# Mutating a minibinder against a phloem protein 2-like target

The target is Protein PHLOEM PROTEIN 2-LIKE A9-like, from asterids, or possibly one domain of it.

Target sequence: MWTIGGGSNLCHGSRRHIWVGRPDQPAELLQVMWLEVTGSVDNIDTSKTYEFGFKVSMTPDAFGWKDSTVQIMAKFGKRGNYVRRRINLSSIRPEGKVIEILGPLLMAKNQANSPRETLYFGMYEVWSGKWKGGLKIHQAFVRERK

The site combines β-strands with loops rich in aromatic residues, including the target's Trp34, Trp127 and Trp131. Charged side chains lie around them, among them Glu28, Glu36, Arg84 and Arg86. The binder, an 86-residue miniprotein, meets this surface with its strands, loops and first helix.

Starting binder: MKEYKPYLEIRKNGDEYFLILYDRETGSEVLKEKITLKEAKEIARNQLNAFKEMKAKKGVIRFDDEEFIIRYDEESIKIFEKILEE

All structures and outcomes here are computed, and none has been tested by experiment. Each variant is built on the best design so far and compared with it.

## Pro6→Ser + Val30→Ile

In the binder's first strand, Pro6 has no steady contact. Val30, in the third, rests against target Met73, Tyr82 and Tyr124. The predicted binding call is no change, and the starting design stays.

The pose shifts, and Ser6 hydrogen-bonds to target Trp34 and Glu36, while Ile30 keeps valine's partners. Extra hydrogen bonds evidently do not guarantee a predicted gain.

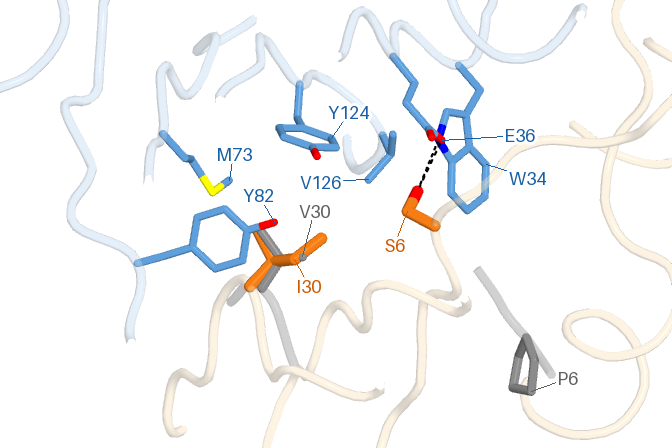
Pro6→Ser and Val30→Ile near target Trp34, Glu36, Met73 and Tyr124, with old side chains gray, new ones orange and target residues blue. Here and below, any dashes link polar atoms that lie close in one sampled model; the description keeps to bonds found in a majority of the models.

## Gln47→Ala + Glu53→Gln

Both positions lie in the binder's first helix. Gln47 hydrogen-bonds to target Trp34 and the backbone of Val126 and Trp127; Glu53 hydrogen-bonds to and lies against Trp131. According to the prediction, this pair makes the binder worse at holding the target.

No reliable pose emerges. Alanine cannot make glutamine's side-chain bonds, and Gln53 lacks the negative charge, so either could be responsible.

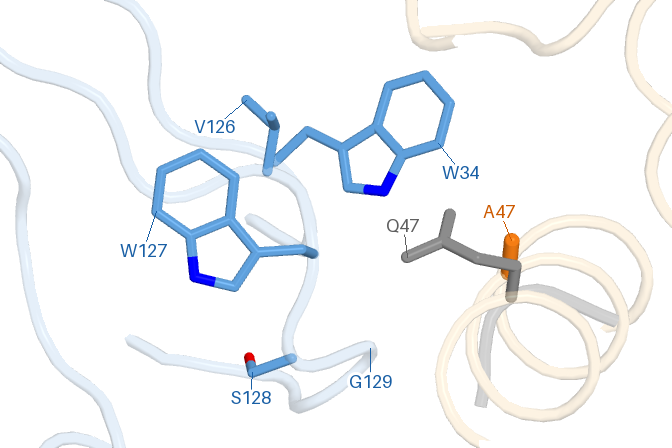
Gln47→Ala beside target Trp34, Val126 and Trp127.

## Asn46→Lys + Arg62→Gly + Arg71→Lys

Binder Asn46, in the first helix, hydrogen-bonds to the backbone of target Ser128. Arg62, in the fourth strand, pairs backbones with target Glu28, forms a salt bridge to it and touches Leu30. Loop residue Arg71 has no steady partner. The variant is expected to stick about as well as the best design so far, and is not kept.

In a shifted pose, Lys46 grazes target Trp127 and Ser128, and neither Gly62 nor Lys71 holds a contact. The salt bridge appears dispensable here.

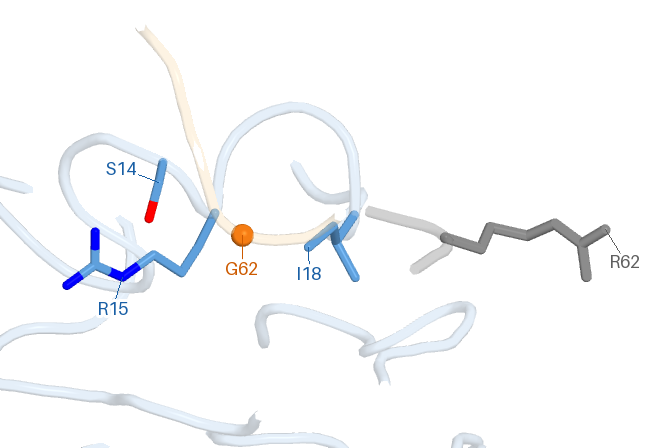
Arg62→Gly near target Ser14, Arg15 and Ile18, with the old binder laid onto the new pose.

## Ala50→Leu + Phe63→Val

The binder's helical Ala50 sits against target Met33 and Gly129, and fourth-strand Phe63 against Trp19, Val20 and Ala27. This variant is predicted to be affinity-lowering.

Its placement is uncertain. Leucine may crowd a space that suits alanine, or valine may be too short to replace the ring.

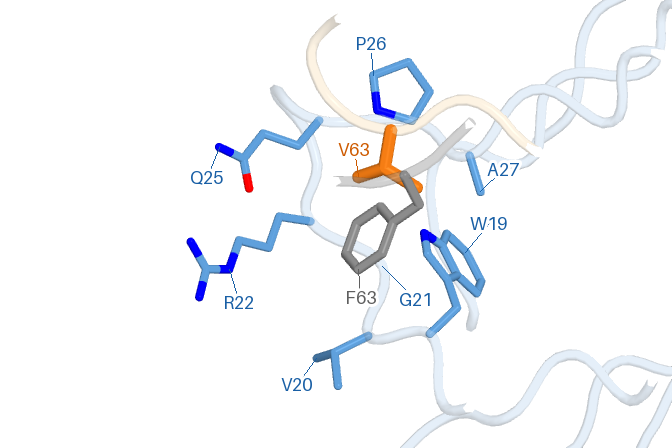
Phe63→Val beside target Trp19, Val20 and Ala27.

## Arg24→Met + Phe51→Leu

Binder loop residue Arg24 lies near the like-charged target Arg16, while helical Phe51 touches Trp34. Judged against the best design so far, the pair confers no change in predicted binding and is set aside.

Met24 meets target Ser14, and Leu51 still reaches Trp34. Removing the apparent repulsion brings no net benefit, perhaps because flexible arginines can avoid each other.

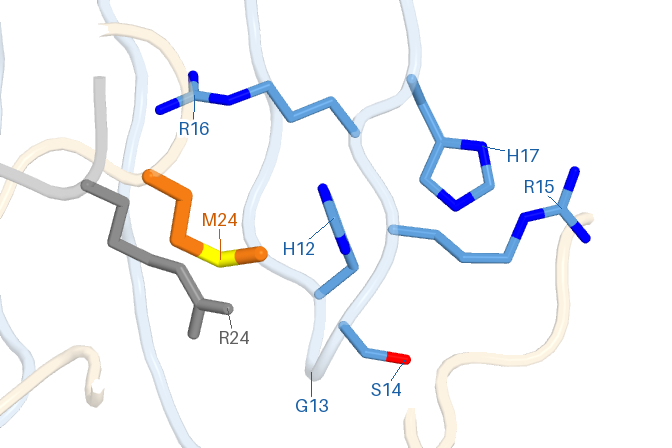
Arg24→Met near target Ser14 and Arg16.

## Phe63→Leu + Glu66→Asp

Binder Phe63 covers target Trp19, Val20 and Ala27; fifth-strand Glu66 has no regular partner. The computed binding call is no change, so neither mutation is kept.

Leu63 retains target Trp19 and Ala27, and Asp66 remains unengaged. A fairly large hydrophobic side chain seems sufficient at 63, even without a ring.

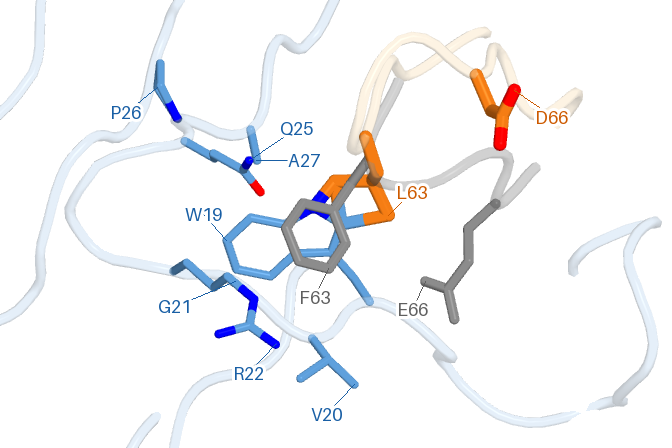
Phe63→Leu and Glu66→Asp, with target Trp19, Val20 and Ala27.

## Glu33→Asp + Ala50→Ile + Arg62→Asn

In the binder's third strand, Glu33 forms salt bridges with target Arg84 and Arg86. Ala50 touches target Met33 and Gly129, and Arg62 engages Glu28 and Leu30. According to the prediction, these mutations weaken the binder's hold.

The pose is unresolved. Aspartate may fall short of the arginines, and this is the second unfavorable variant to enlarge Ala50. Position 62 is less suspect, having tolerated glycine.

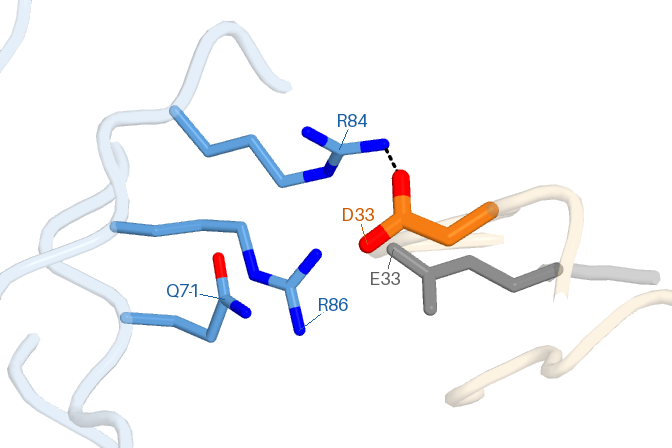
Glu33→Asp near target Gln71, Arg84 and Arg86.

## Tyr4→Pro + Asn46→Arg

Tyr4, in the binder's N-terminal loop, has no steady contact, while Asn46 bonds to the backbone of target Ser128. The binder bearing both mutations is predicted to stick better, and becomes the best design so far.

Pro4 finds no lasting partner, and Arg46 only brushes target Trp127 and Ser128. Proline might stiffen the loop, but the contacts do not explain the gain.

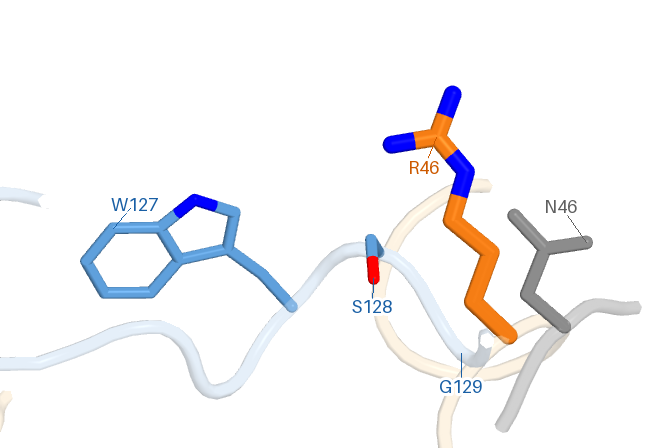
Asn46→Arg beside target Trp127, Ser128 and Gly129.

## Leu31→Asn + Glu53→Trp

Binder Leu31, in the third strand, leans on target Arg84, and Glu53 hydrogen-bonds to Trp131. The variant is predicted to be strongly affinity-lowering.

No dependable arrangement is found. Asparagine gives up a nonpolar surface suited to arginine's long stem, while tryptophan replaces a hydrogen-bond acceptor with a bulky ring. Both changes could hurt.

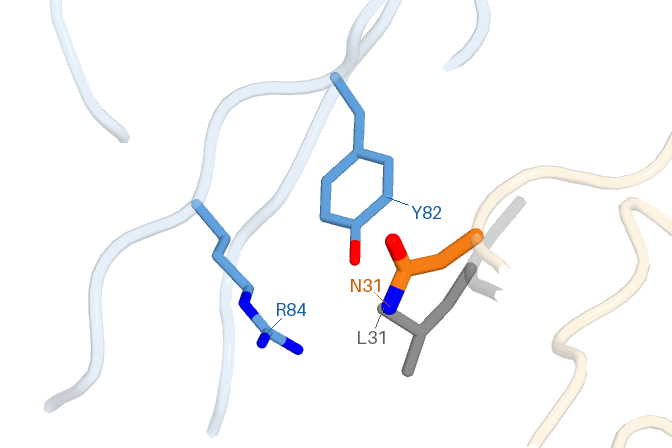
Leu31→Asn near target Tyr82 and Arg84, with the variant laid onto the earlier design's pose.

## Tyr7→Asp + Phe80→Met

The binder's first-strand Tyr7 contacts target Trp34 and Val126. Phe80, in the second helix, has no steady target contact. Judged against the best design so far, the pair diminishes predicted binding.

The complex cannot be modelled with confidence. Aspartate may be unwelcome beside this hydrophobic patch, or Met80 may disturb the binder's own packing.

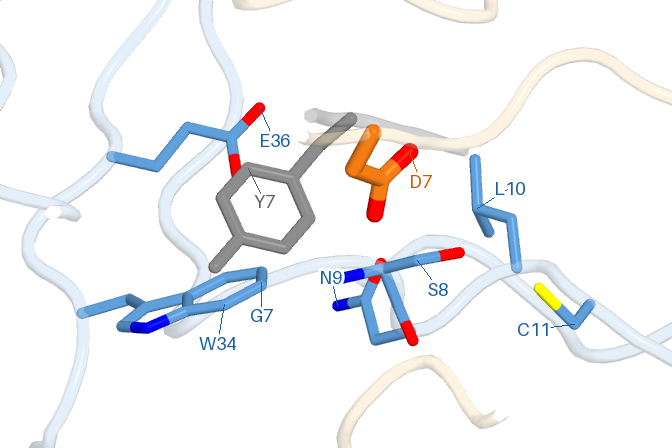
Tyr7→Asp near target Trp34 and Glu36.

## Glu25→Gln + Glu53→Tyr

Binder loop residue Glu25 touches target Arg16, and Glu53 accepts a hydrogen bond from Trp131. The predicted binding call is a loss.

Gln25 only skims the region around target Thr38 and Tyr120, and Tyr53 has no stable contact. All three replacements of Glu53 occur in unfavorable variants, suggesting that its carboxylate matters, although none is tested alone.

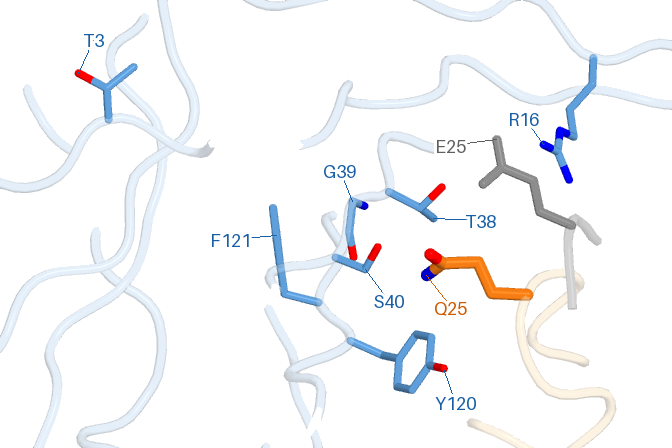
Glu25→Gln near target Arg16, Thr38 and Tyr120.

## Lys2→Ile + Pro6→Ser

Neither Lys2, in the binder's N-terminal loop, nor Pro6 holds a target contact. According to the prediction, the pair makes the binder much better at holding the target. It becomes the best design so far, retaining Pro4 and Arg46.

The pose shifts. Ile2 meets target Leu10 and Ile18, and Ser6 bonds to Glu36 through both backbone and side chain. Binder Lys5 also bonds to target Glu36, and binder Pro4 and Leu8 settle against Trp34 as Tyr7 leaves it.

Unlike proline, serine offers a backbone NH and a hydroxyl. Yet Ser6 appeared earlier without a gain, so any benefit probably depends on its accompanying mutations.

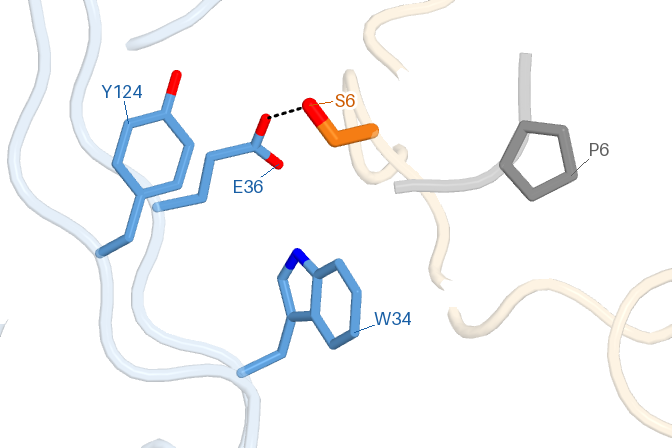
Pro6→Ser near target Trp34, Glu36 and Tyr124, with the old binder laid onto the new pose.

## Val30→Ile + Met54→Gln

Binder Val30 touches target Met73, Tyr82 and Tyr124, while helical Met54 lies against Met33 and Trp131. The variant is expected to stick less well than the best design so far.

Both new residues keep those partners, but binder Thr26 loses target Tyr120. Isoleucine's extra carbon might displace the neighboring loop in this pose, though Gln54 could also contribute.

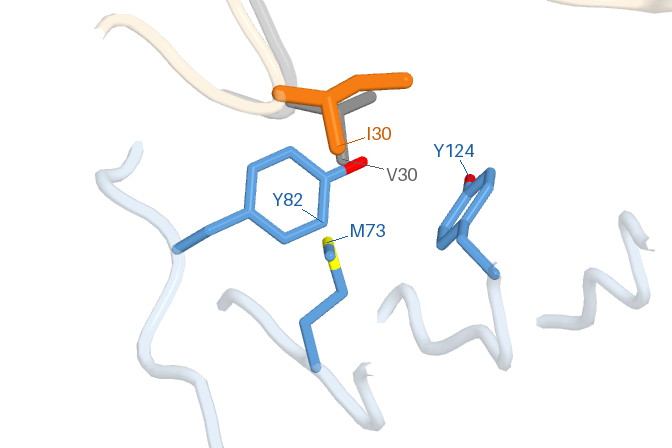
Val30→Ile against target Met73, Tyr82 and Tyr124.

## Lys5→His + Leu21→Thr + Ser28→Glu

Binder Lys5 touches target His17 and hydrogen-bonds to Glu36 and Thr38. Second-strand Leu21 nestles against target Trp34, Tyr124 and Val126, and third-strand Ser28 bonds to Lys75. The variant is predicted to be strongly affinity-lowering.

All three sets of contacts fade, leaving glancing approaches by His5 to target Glu36, Thr21 to Trp127 and Glu28 to Arg79. Small, polar threonine plausibly underfills the aromatic patch, but the blame cannot be divided.

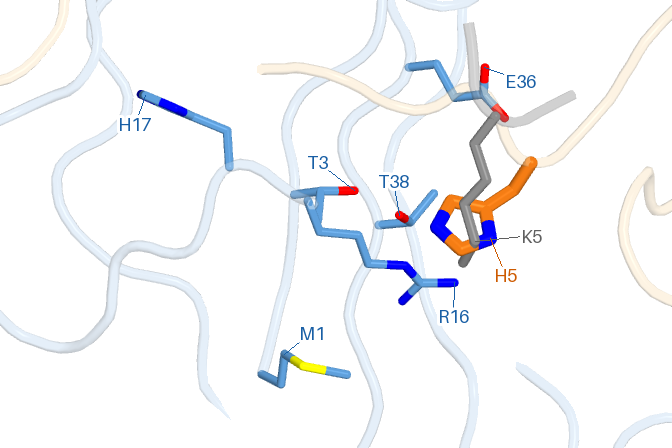
Lys5→His near target His17, Glu36 and Thr38.

## Val30→Ile + Lys58→Pro

Binder Val30 sits against target Met73, Tyr82 and Tyr124, and loop residue Lys58 bonds through its backbone to Gln31. Judged against the best design so far, the pair reduces predicted binding.

Both positions keep their contacts, but binder Thr26 again loses target Tyr120, and binder Arg46 leaves Ser128. The repetition suggests that Ile30, tolerated earlier, suits this pose less well.

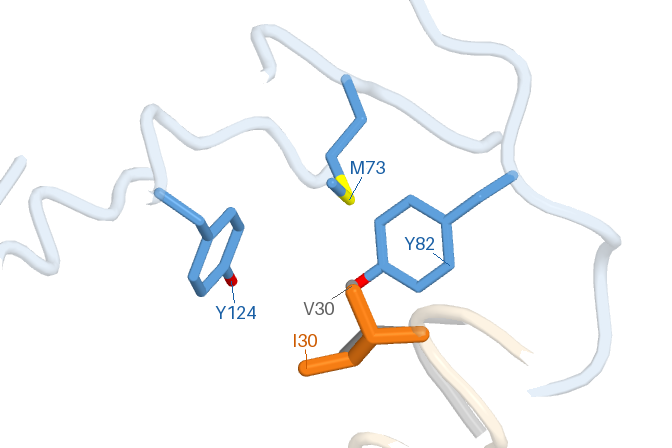
Val30→Ile with target Met73, Tyr82 and Tyr124.

## Asp64→Glu + Glu67→Asp

Binder Asp64, in a loop, hydrogen-bonds to target Gln25, and fifth-strand Glu67 rests on Leu30. The computed binding call is a large loss.

No trustworthy pose remains. Both mutations preserve charge, so side-chain length or backbone preference probably matters at one or both positions.

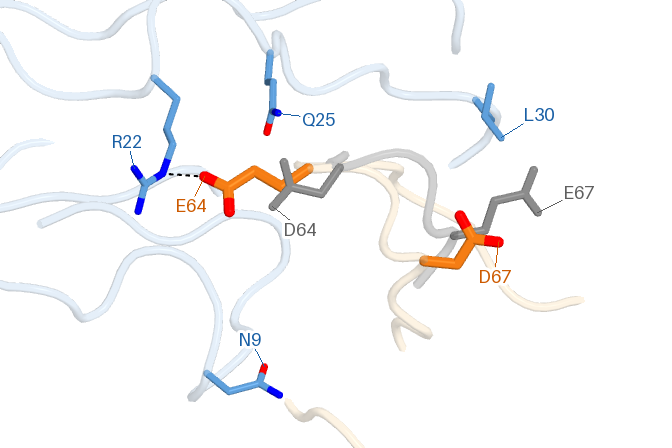
Asp64→Glu and Glu67→Asp near target Arg22, Gln25 and Leu30.

## Met54→Gln + Phe80→Tyr

Binder Met54 touches target Met33 and Trp131, whereas Phe80 has no steady partner on the target. According to the prediction, this pair loosens the binder's hold.

Gln54 keeps both contacts and Tyr80 adds none, leaving the loss unexplained. Both mutations at 80 accompany losses, which may point to a role in the binder's fold.

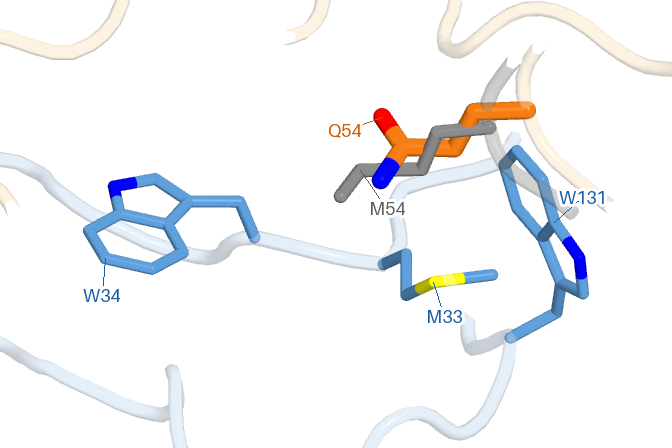
Met54→Gln beside target Met33, Trp34 and Trp131.

## Asp23→Ser + Met54→Gln + Lys58→Pro

The binder's second-strand Asp23 now has no steady contact. Met54 lies against target Met33 and Trp131, and Lys58 makes its backbone bond to Gln31. The binder bearing all three mutations is predicted to stick better, and becomes the best design so far.

Ser23 stays unengaged and positions 54 and 58 keep their partners, but binder Glu25 gains a hydrogen bond to target Thr38. Removing a nearby negative charge may help that loop settle. Since Gln54 and Pro58 both appeared in unfavorable variants, Ser23 is a tempting explanation, but the combination may be what counts.

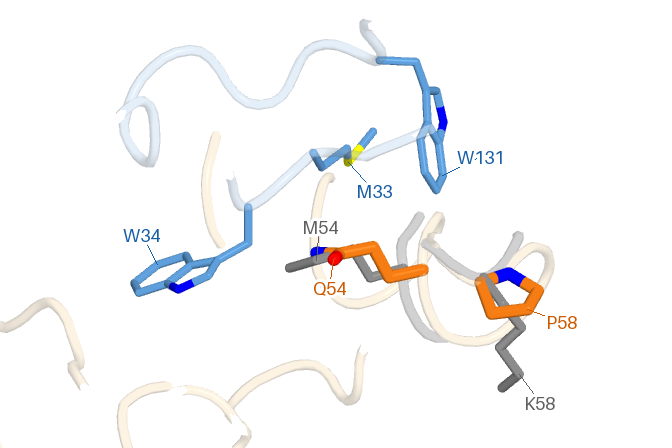
Met54→Gln and Lys58→Pro, with target Met33, Trp34 and Trp131.

## Pro4→Lys + Pro58→Ser

Binder Pro4 lies against target Trp34, and Pro58 bonds through its backbone to Gln31. The variant is predicted to be strongly affinity-lowering and is not kept.

Lys4 has no lasting contact, and Ser58 pairs its backbone with target Met33 instead. Proline rings pack well against tryptophan and restrain loops, so lost packing and added flexibility may both contribute.

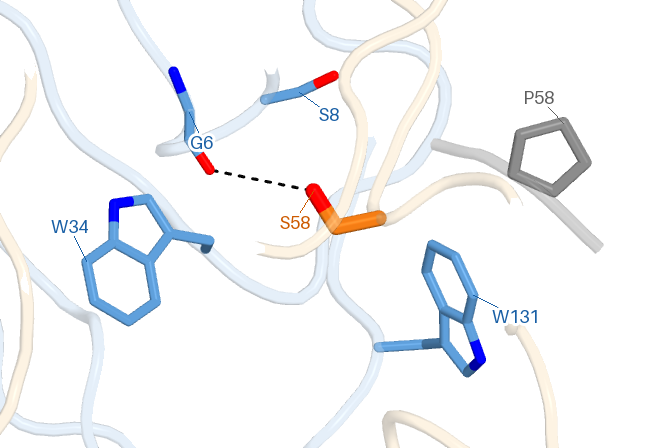
Pro58→Ser near target Trp34 and Trp131, with the old binder laid onto the new pose.

## The final design and what the target favors

The best design overall carries Lys2→Ile + Tyr4→Pro + Pro6→Ser + Asp23→Ser + Asn46→Arg + Met54→Gln + Lys58→Pro. It is predicted to bind far better than the starting design, with a confidently modelled interface.

Final binder: MIEPKSYLEIRKNGDEYFLILYSRETGSEVLKEKITLKEAKEIARRQLNAFKEQKAKPGVIRFDDEEFIIRYDEESIKIFEKILEE

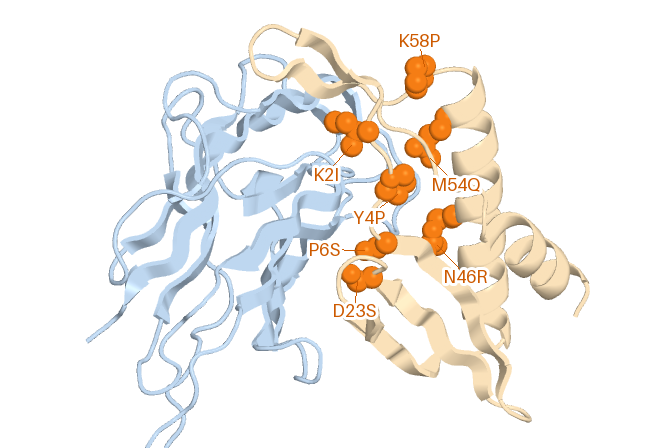
The whole final complex, with the target pale blue, the binder pale orange and side chains that differ from the start shown as orange spheres.

The predictions favor nonpolar cover for the target's aromatic residues. Binder Pro4, Leu8 and Leu21 surround target Trp34, while binder Val30 fits against target Met73, Tyr82 and Tyr124. At the N-terminus they favor hydrophobic Ile2, now against target Gly5 and Gly6, together with Lys5 and Ser6 bonding to target Glu36.

Along the binder's first helix, the favored design has Arg46 and Gln47 bonding to the backbone of target Trp127 and Val126, a small residue at 50, and Glu53 accepting a hydrogen bond from target Trp131. Binder Val60 and Arg62 pair backbones with the target strand spanning Glu28 to Gln31. Binder Glu33 and Asp64 supply acidic partners for target Arg86 and Arg22.

Because mutations are always tested in groups, the cautions are provisional. The predictions disfavor bulk at binder position 50, replacing Glu53, polar residues at 21 or 31, isoleucine at 30 in the later pose, exchanging the acids at 64 and 67, and removing the prolines at 4 and 58 together.